# Substitutions in a minibinder against a Streptomyces glycoside hydrolase family 13 N-terminal domain-containing protein

The target is a glycoside hydrolase family 13 N-terminal domain-containing protein from Streptomyces.

Target sequence, possibly one domain of the protein: MRRPLRTAWRCEVTVDGLLVRAEPATTPTQALIWMRVSVRTLLYGFDAEDRDRTFRWLDHGQWEAVIRLRAGEPYAYTARAGGRVVDWSARPVRALPVATVTAIPCRGNPRCGTGRTR

Starting binder sequence: QRERERTRRERELIALIQSLLDVLNRALKRIFEEEFPDDGDDDDADFDRLIRQMDRIADAFAEIMSRLIRRFLNSA

This is the structural model for those sequences.
């Protein structure tokens, strides 16, 4: 039986467009957990209104995120915090089930090839 | 100048926050791998318990770092 391509996720947290953290995830559950942890880690710096809104996302928006991520769709949550814009996202990426090092795109690099033995 | 000094301080705060989040991330990744040893193919494993455990760790870490996180987010 042929193995289908597996969907993996790239999870990112940015503040005003600056990448603060990026993590790979192999399942929608892993992606959600990393997003949730990133949100809870930063929410202590939010003003009370933004913090309350963020807690509502943790209680309600989280299940929506699971549904979308399980469908292979991207999901993002954006909050304002102290004049900054914080963006959490999880995007599907394609990954092979074999070793990840063999799937590196190498444009213009002949050594990073498929090992053709002609 | 004061603008150059402020920009340098902001970059230093960002780098510090990134370093602290990296430490937290490594600890959480270890716990997560213990719960999903085969790359987490089982989405039905004790999901609620894992979420509560990770929430508690994130809250404890953020409480320790709360002044730094607040300073960073409110430094604009």
């Amino acid at each position: 039986m042929r193995r289908p391509l597996r969907t993996a996720w790239r999870c990112e947290v940015t503040v005003d467009g600056l990448l603060v953290r990026a993590e790979p995830a192999t399942t929608p559950t892993q992606a959600l957990i990393w997003m949730r942890v990133s949100v809870r880690t930063l929410l202590y710096g939010f003003d009370a209104e933004d913090r309350d809104r963020t807690f509502r996302w943790l209680d309600h928006g989280q299940w929506e995120a699971v549904i979308r991520l399980r469908a292979g769709e991207p999901y993002a949550y954006t909050a304002r915090a102290g004049g900054r814009v914080v963006d959490w996202s999880a995007r599907p990426v394609r990954a092979l089930p074999v070793a990840t090092v063999t799937a590196i795109p190498c444009r213009g690099n002949p050594r990073c090839g498929t090992g053709r033995t002609r | 100048q004061r603008e150059r000094e402020r920009t340098r301080r902001e970059r230093e705060l960002i780098a510090l926050i990134q370093s602290l989040l990296d430490v937290l991330n490594r600890a959480l990744k270890r716990i997560f791998e213990e719960e999903f040893p085969d790359d987490g193919d089982d989405d039905d494993a004790d999901f609620d318990r894992l979420i509560r455990q990770m929430d508690r760790i994130a809250d404890a870490f953020a409480e320790i770092m709360s002044r730094l996180i607040r300073r960073f987010l409110n430094s604009a």

All structures here are computed, and every outcome comes from comparing predicted interfaces rather than from measurement.

## Variant 1: L21R

L21R, in the binder's first helix, is predicted to impair binding. Neither the starting design nor this variant can be placed reliably on the target, so contacts cannot explain the cost of exchanging a hydrophobic leucine for a charged arginine. The starting design remains the parent sequence, the best design so far and the one on which the next variant is built.

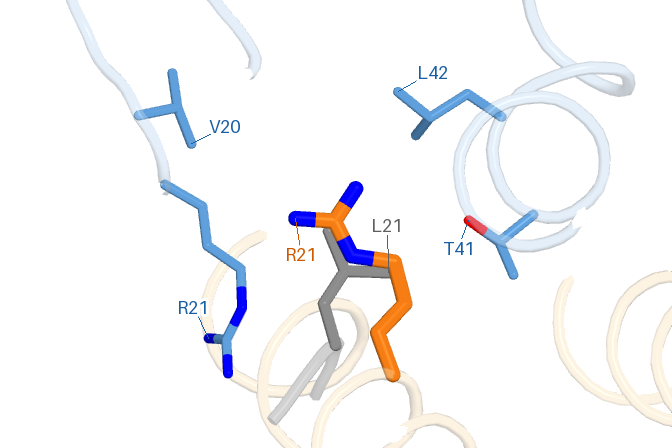
L21R is shown with target Val20, Arg21, Thr41 and Leu42, with the old side chain in gray, the new one in orange and target residues in blue. In every panel, a dashed line is a polar contact in that particular model; the discussion ignores those that don't recur across predictions.

## Variant 2: S75Q

With S75Q, at the end of the second helix, predicted binding is essentially unchanged. Glutamine reaches farther than serine, but it finds no consistent partner on the target. The parent sequence keeps Ser75.

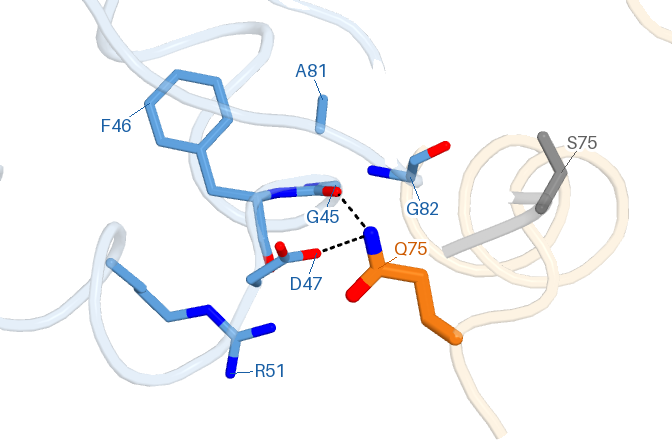
S75Q is shown with target Phe46, Asp47, Arg51 and Ala81, the old binder overlaid on the new pose.

## Variant 3: N25R

The first-helix substitution N25R leaves predicted binding about where it was. The binder's placement is uncertain with either the small amide or the long, positive side chain, so there are no dependable contacts to compare. Asn25 stays in the parent sequence.

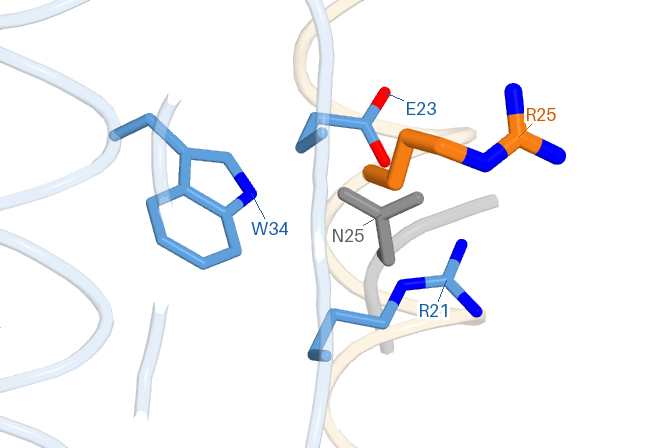
N25R is drawn beside target Arg21, Glu23 and Trp34.

## Variant 4: L28V/K29Q/F32Y

Together, L28V/K29Q/F32Y are predicted to improve binding. All three lie late in the first helix, and the binder now takes a defined position on the target. Binder Val28 rests against target Val37, and binder Gln29 hydrogen bonds to target Gln30. Binder Tyr32 lies against target Gln30 and Ile33 and hydrogen bonds to target Thr27.

Tyrosine keeps the ring of phenylalanine and adds a hydroxyl, which plausibly suits a patch that mixes hydrophobic and polar groups. The substitutions arrive together, however, so none can be credited alone. This variant becomes the parent sequence.

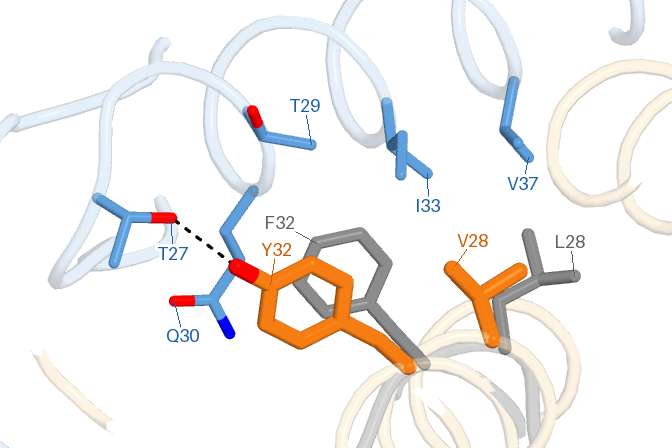
F32Y and L28V are shown with target Thr27, Gln30, Ile33 and Val37, the old binder overlaid on the new pose.

## Variant 5: N25M

Predicted binding is improved by N25M. In the parent sequence, first-helix Asn25 touches target Glu23 and Trp34 and hydrogen bonds to the glutamate. Methionine gives up that bond and spreads across target Trp34, Val37 and Ser38, while binder Leu21 gains contact with target Arg21.

A flexible, nonpolar side chain probably covers the tryptophan and valine better than a short amide does. Arginine made no difference here, which hints that length is not enough, although it was tried in a binder with no settled position. Met25 is carried forward.

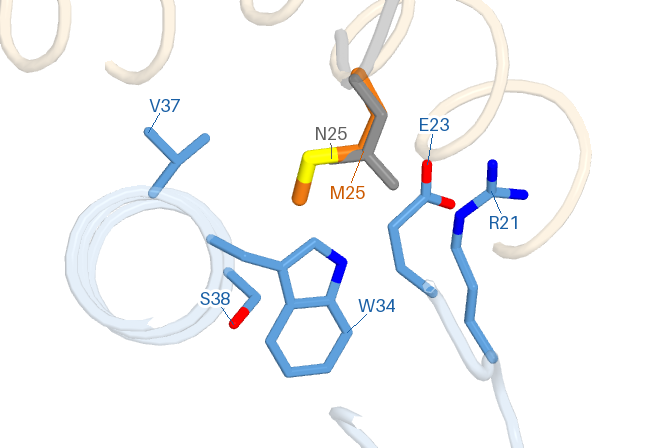
N25M is drawn with target Glu23, Trp34, Val37 and Ser38.

## Variant 6: L21N

L21N reduces predicted binding. Leu21, in the binder's first helix, sits against target Arg21, whereas asparagine only grazes target Arg21, Trp34 and Ser38. Farther along the helix, Met25 loses target Val37 and Ser38, and Gln29 loses its hydrogen bond to target Gln30. New contacts, from binder Ile17 to target Leu42 and from binder Asp44 to target Trp63 and Arg70, do not compensate.

Both polar replacements at position 21 have fared worse than leucine, suggesting that its hydrophobic bulk helps seat the helix. The parent sequence keeps Leu21.

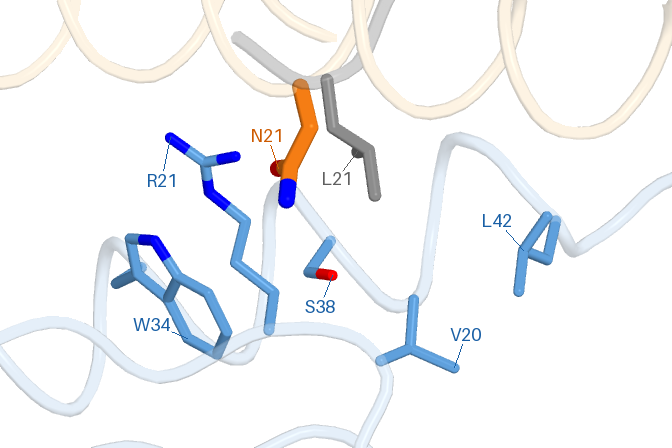
L21N is shown among target Val20, Arg21, Trp34, Ser38 and Leu42.

## Variant 7: Q18N/L24Q/D55L

The combination Q18N/L24Q/D55L is predicted to impair binding. In the first helix, Asn18 keeps the hydrogen bond that glutamine made to the backbone of target Val20 and adds one to target Arg21. Binder Leu24 had covered target Val37 and Thr41, while Gln24 hydrogen bonds to the threonine and leaves the valine. In the second helix, Leu55 touches target Val37 and Arg40 but cannot form the salt bridges that Asp55 made with target Arg36 and Arg40.

Removing a negative charge beside two arginines is a likely cost, as is placing an amide at a largely nonpolar site, but the effects cannot be separated. None of these substitutions is kept.

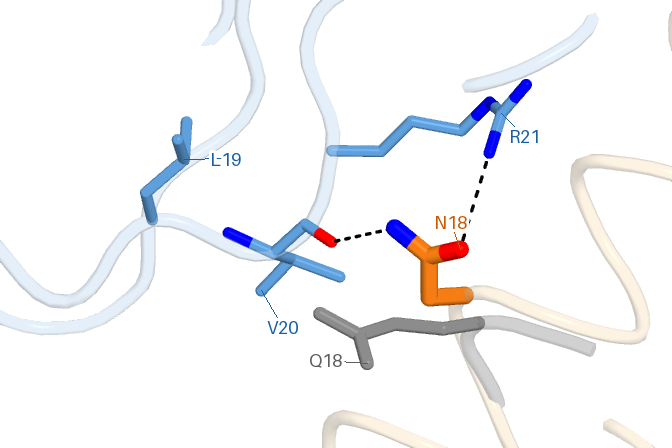
Q18N is drawn next to target Leu19, Val20 and Arg21.

## Variant 8: I17Y/Y32T/S66T

Predicted binding is greatly reduced with I17Y/Y32T/S66T. In the first helix, Thr32 still touches target Gln30 but lacks the tyrosine's contact with target Ile33 and its hydrogen bond to target Thr27. The nearby bond from binder Gln29 to target Gln30 also disappears. Binder Tyr17 reaches target Val20, Leu42 and Thr41, where isoleucine only brushed Val20, while binder Leu24 and Met65 lose contact with that threonine. In the second helix, Thr66 makes less contact with target Tyr44 than serine did.

Losing the ring at position 32 may loosen one end of the interface, though the bulky Tyr17 could also disturb the fit. The parent sequence stands.

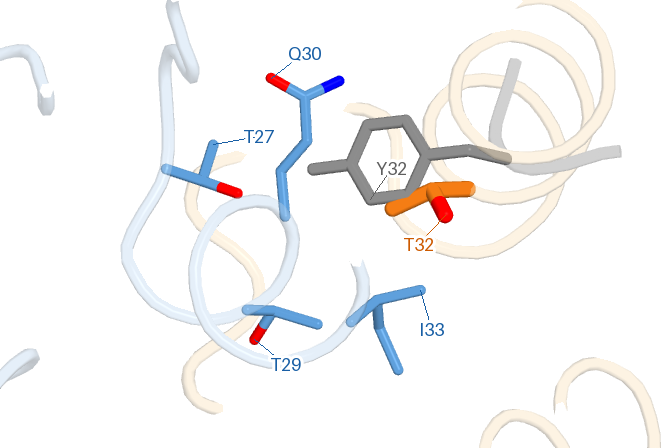
Y32T is shown with target Thr27, Thr29, Gln30 and Ile33.

## Variant 9: D22E

D22E has no appreciable effect on predicted binding. Asp22, in the binder's first helix, lies against target Arg21 and forms a salt bridge with it. The longer glutamate keeps the contact without the bridge, which suggests that this particular charge pair contributes little. Asp22 is retained.

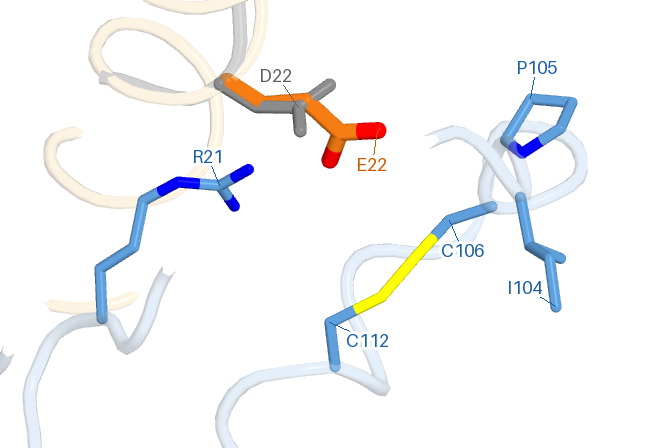
D22E is shown with target Arg21, Ile104, Pro105, Cys106 and Cys112, the old binder overlaid on the new pose.

## Variant 10: L73F

L73F, near the end of the second helix, is predicted to improve binding. Leucine touched target Phe46, Ala81 and Arg84. Phenylalanine keeps these partners and extends to target Leu42, Gly45 and Val86, although a backbone hydrogen bond to Arg84 is no longer seen. Other contacts shift too: binder Ala62 and Ile69 replace Met65 against target Thr41, and binder Phe72 meets target Arg84.

The larger aromatic ring appears to fill a mostly hydrophobic pocket that leucine only partly occupied. Phe73 joins the parent sequence.

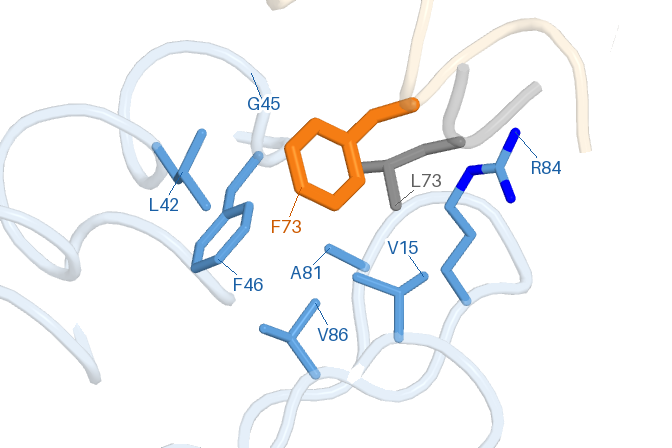
L73F is drawn among target Leu42, Gly45, Phe46, Ala81, Arg84 and Val86.

## Variant 11: I17L/L24V/R70Q

With I17L/L24V/R70Q, predicted binding is reduced. In the first helix, Leu17 makes fuller contact than isoleucine, reaching target Val20 and Leu42, but the shortened Val24 hardly reaches target Val37 and Thr41. In the second helix, Gln70 keeps the arginine's hydrogen bond to the backbone of target Tyr44 and removes a positive charge close to target Arg51.

The thinner packing at position 24 is the most visible loss, but this variant does not isolate it, and the contacts leave the cause uncertain. The parent sequence stays as it is.

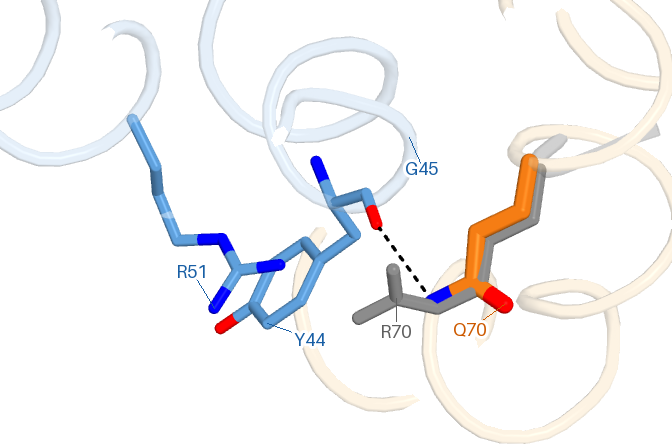
R70Q is shown beside target Tyr44, Gly45 and Arg51.

## Variant 12: I14V/E63R/I69V

I14V/E63R/I69V is predicted to impair binding severely. Shortening first-helix Ile14 to valine removes its contact with target Leu18. In the second helix, Val69 keeps target Leu42 but trades target Thr41 for Gly45. Binder Phe73 also loses target Leu42, and binder Asp59 no longer lies against target Arg40.

Each valine is only one carbon smaller than isoleucine, yet that may be enough to loosen neighboring packing. Binder position 63 has no consistent target contact before or after, so any effect of its charge reversal is not visible in the contacts. The variant is set aside.

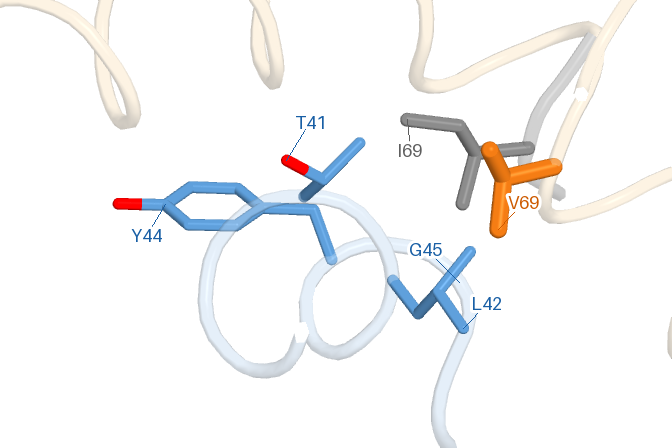
I69V is drawn with target Thr41, Leu42, Tyr44 and Gly45.

## Variant 13: Q29L/D42N/F73Y

Predicted binding falls sharply with Q29L/D42N/F73Y. The binder no longer has a reliable position, so only the old contacts can be read. First-helix Gln29 had hydrogen bonded to target Gln30, Asp42 in the binder's loop had hydrogen bonded to target Thr29, and second-helix Phe73 had occupied the pocket around target Phe46.

A leucine side chain cannot hydrogen bond, asparagine removes a charge, and tyrosine would bring a hydroxyl into mostly nonpolar surroundings. Any of these could contribute, and none is carried forward.

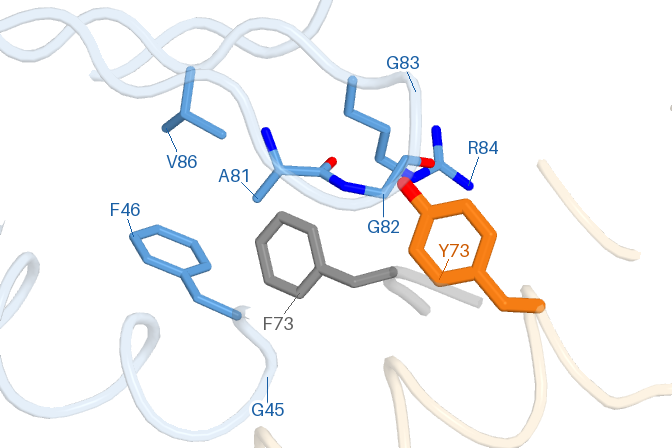
F73Y is shown with target Gly45, Phe46, Ala81, Arg84 and Val86, the variant overlaid on the earlier design's pose.

## Variant 14: I17L/Q18K/M54F

I17L/Q18K/M54F improves predicted binding. In the first helix, Leu17 settles against target Val20, which isoleucine only skimmed. Binder Lys18 stays against the same valine but gives up glutamine's hydrogen bond to its backbone. In the second helix, Phe54 keeps methionine's contact with target Ile33 and adds target Val37.

Broader hydrophobic coverage may outweigh the lost hydrogen bond, though the gain belongs to the set as a whole. I17L also appeared in variant 11, so it does not ensure an improvement. All three substitutions enter the parent sequence.

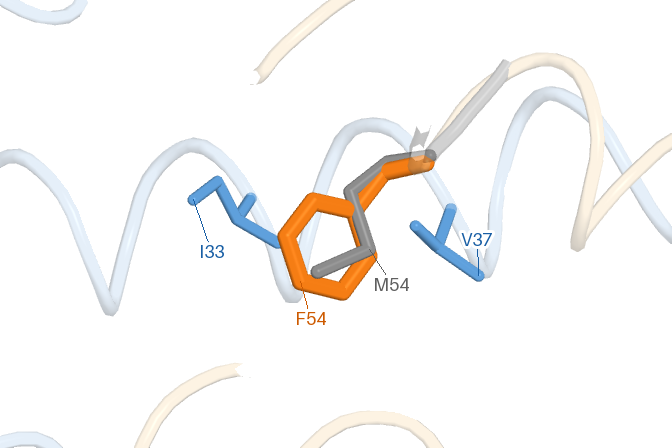
M54F is drawn against target Ile33 and Val37.

## Variant 15: I14V/L24V/A58G

Predicted binding is about the same with I14V/L24V/A58G. First-helix Val24 draws back from target Val37 and Thr41, and second-helix Gly58 loses most of alanine's contact with target Val37 and Arg40. Binder Met25 and Asp59 lose contacts as well. On the other hand, binder Val14 touches target Val20 as well as Leu18, and binder Glu10, Leu13 and Leu20 pick up target Leu18, Arg84 and Thr41, respectively.

The gains may offset the losses. Since I14V and L24V are tolerated here, neither can be assumed to explain the earlier reductions by itself. The parent sequence is not replaced.

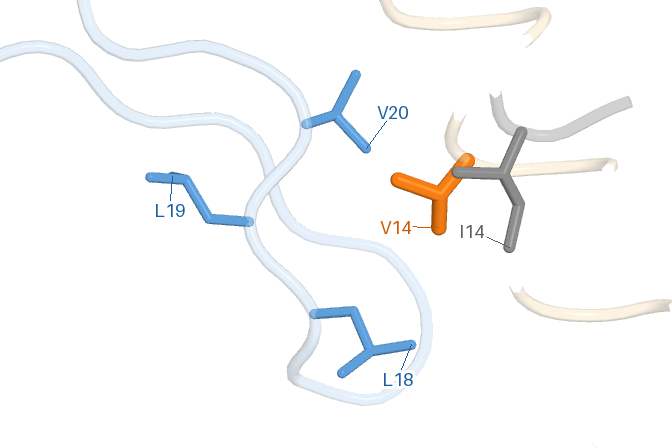
I14V is shown next to target Leu18, Leu19 and Val20.

## Variant 16: E10L/I14V/I69V

The set E10L/I14V/I69V is predicted to impair binding. In the first helix, Leu10 exchanges glutamate's salt bridge with target Arg84 for packing against target Val15, Asp16, Leu18 and Arg84, and Val14 again touches target Leu18 and Val20. In the second helix, Ile69 had rested on target Thr41 and Leu42, but valine only grazes target Leu42 and Gly45. Binder Leu17 loses target Val20, and binder Phe72 loses target Val15 and a backbone hydrogen bond to target Arg84.

Both variants containing I69V fare worse, which suggests that isoleucine's reach matters. Both also contain I14V and a change of charge, so the inference is tentative. These substitutions are not kept.

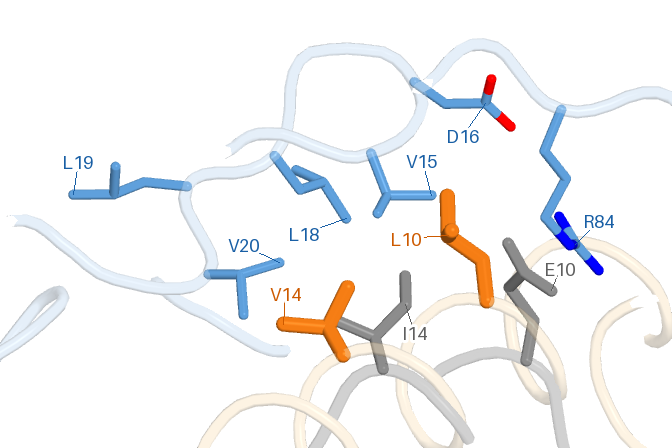
E10L and I14V are shown with target Val15, Asp16, Leu18, Val20 and Arg84, the old binder overlaid on the new pose.

## The final design: I17L/Q18K/N25M/L28V/K29Q/F32Y/M54F/L73F

The best design overall is variant 14, which also carries the substitutions from variants 4, 5 and 10. Its predicted binding is greatly improved over the start, and its interface is modelled with confidence.

Final binder sequence: QRERERTRRERELIALLKSLLDVLMRAVQRIYEEEFPDDGDDDDADFDRLIRQFDRIADAFAEIMSRLIRRFFNSA

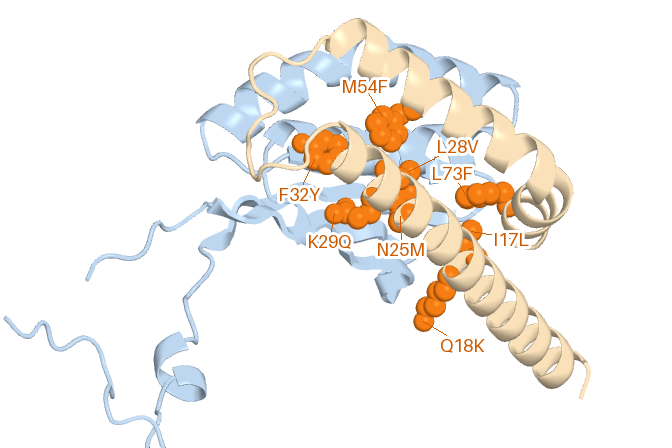
The whole final complex is shown with the target in pale blue, the binder in pale orange and the side chains that differ from the start as orange spheres.

## What this target wants from a binder

The predictions favor two helices that lay hydrophobic side chains along the target helix bearing Ile33, Trp34, Val37, Thr41 and Leu42. Binder Leu24, Met25, Val28, Phe54 and Ile69 cover this surface, while binder Leu17 and Leu21 meet the adjacent target strand at Val20 and Arg21. The firmest evidence comes from single substitutions. These favor methionine over asparagine at binder position 25, leucine over asparagine or arginine at 21, and phenylalanine over leucine at 73, in the pocket lined by target Leu42, Phe46, Ala81 and Val86.

Around this core, the favored designs match the target's polar groups. Binder Gln29 and Tyr32 hydrogen bond to target Gln30 and Thr27. Binder Asp55 pairs with target Arg36 and Arg40, binder Asp59 with target Arg40, and binder Glu10 with target Arg84. Their individual worth is less certain, because these positions were changed only in groups or, for Asp59, not at all.

The predictions argue most directly against polar side chains at binder position 21. On the weaker evidence of combined substitutions, they also discourage shrinking Tyr32 or Ile69, adding a hydroxyl to Phe73, making Leu24 polar, and replacing Glu10, Gln29 or Asp55 with leucine. Added hydrophobic bulk is favored where it meets nonpolar target surface, and an extra hydrogen bond is no assurance of better predicted binding.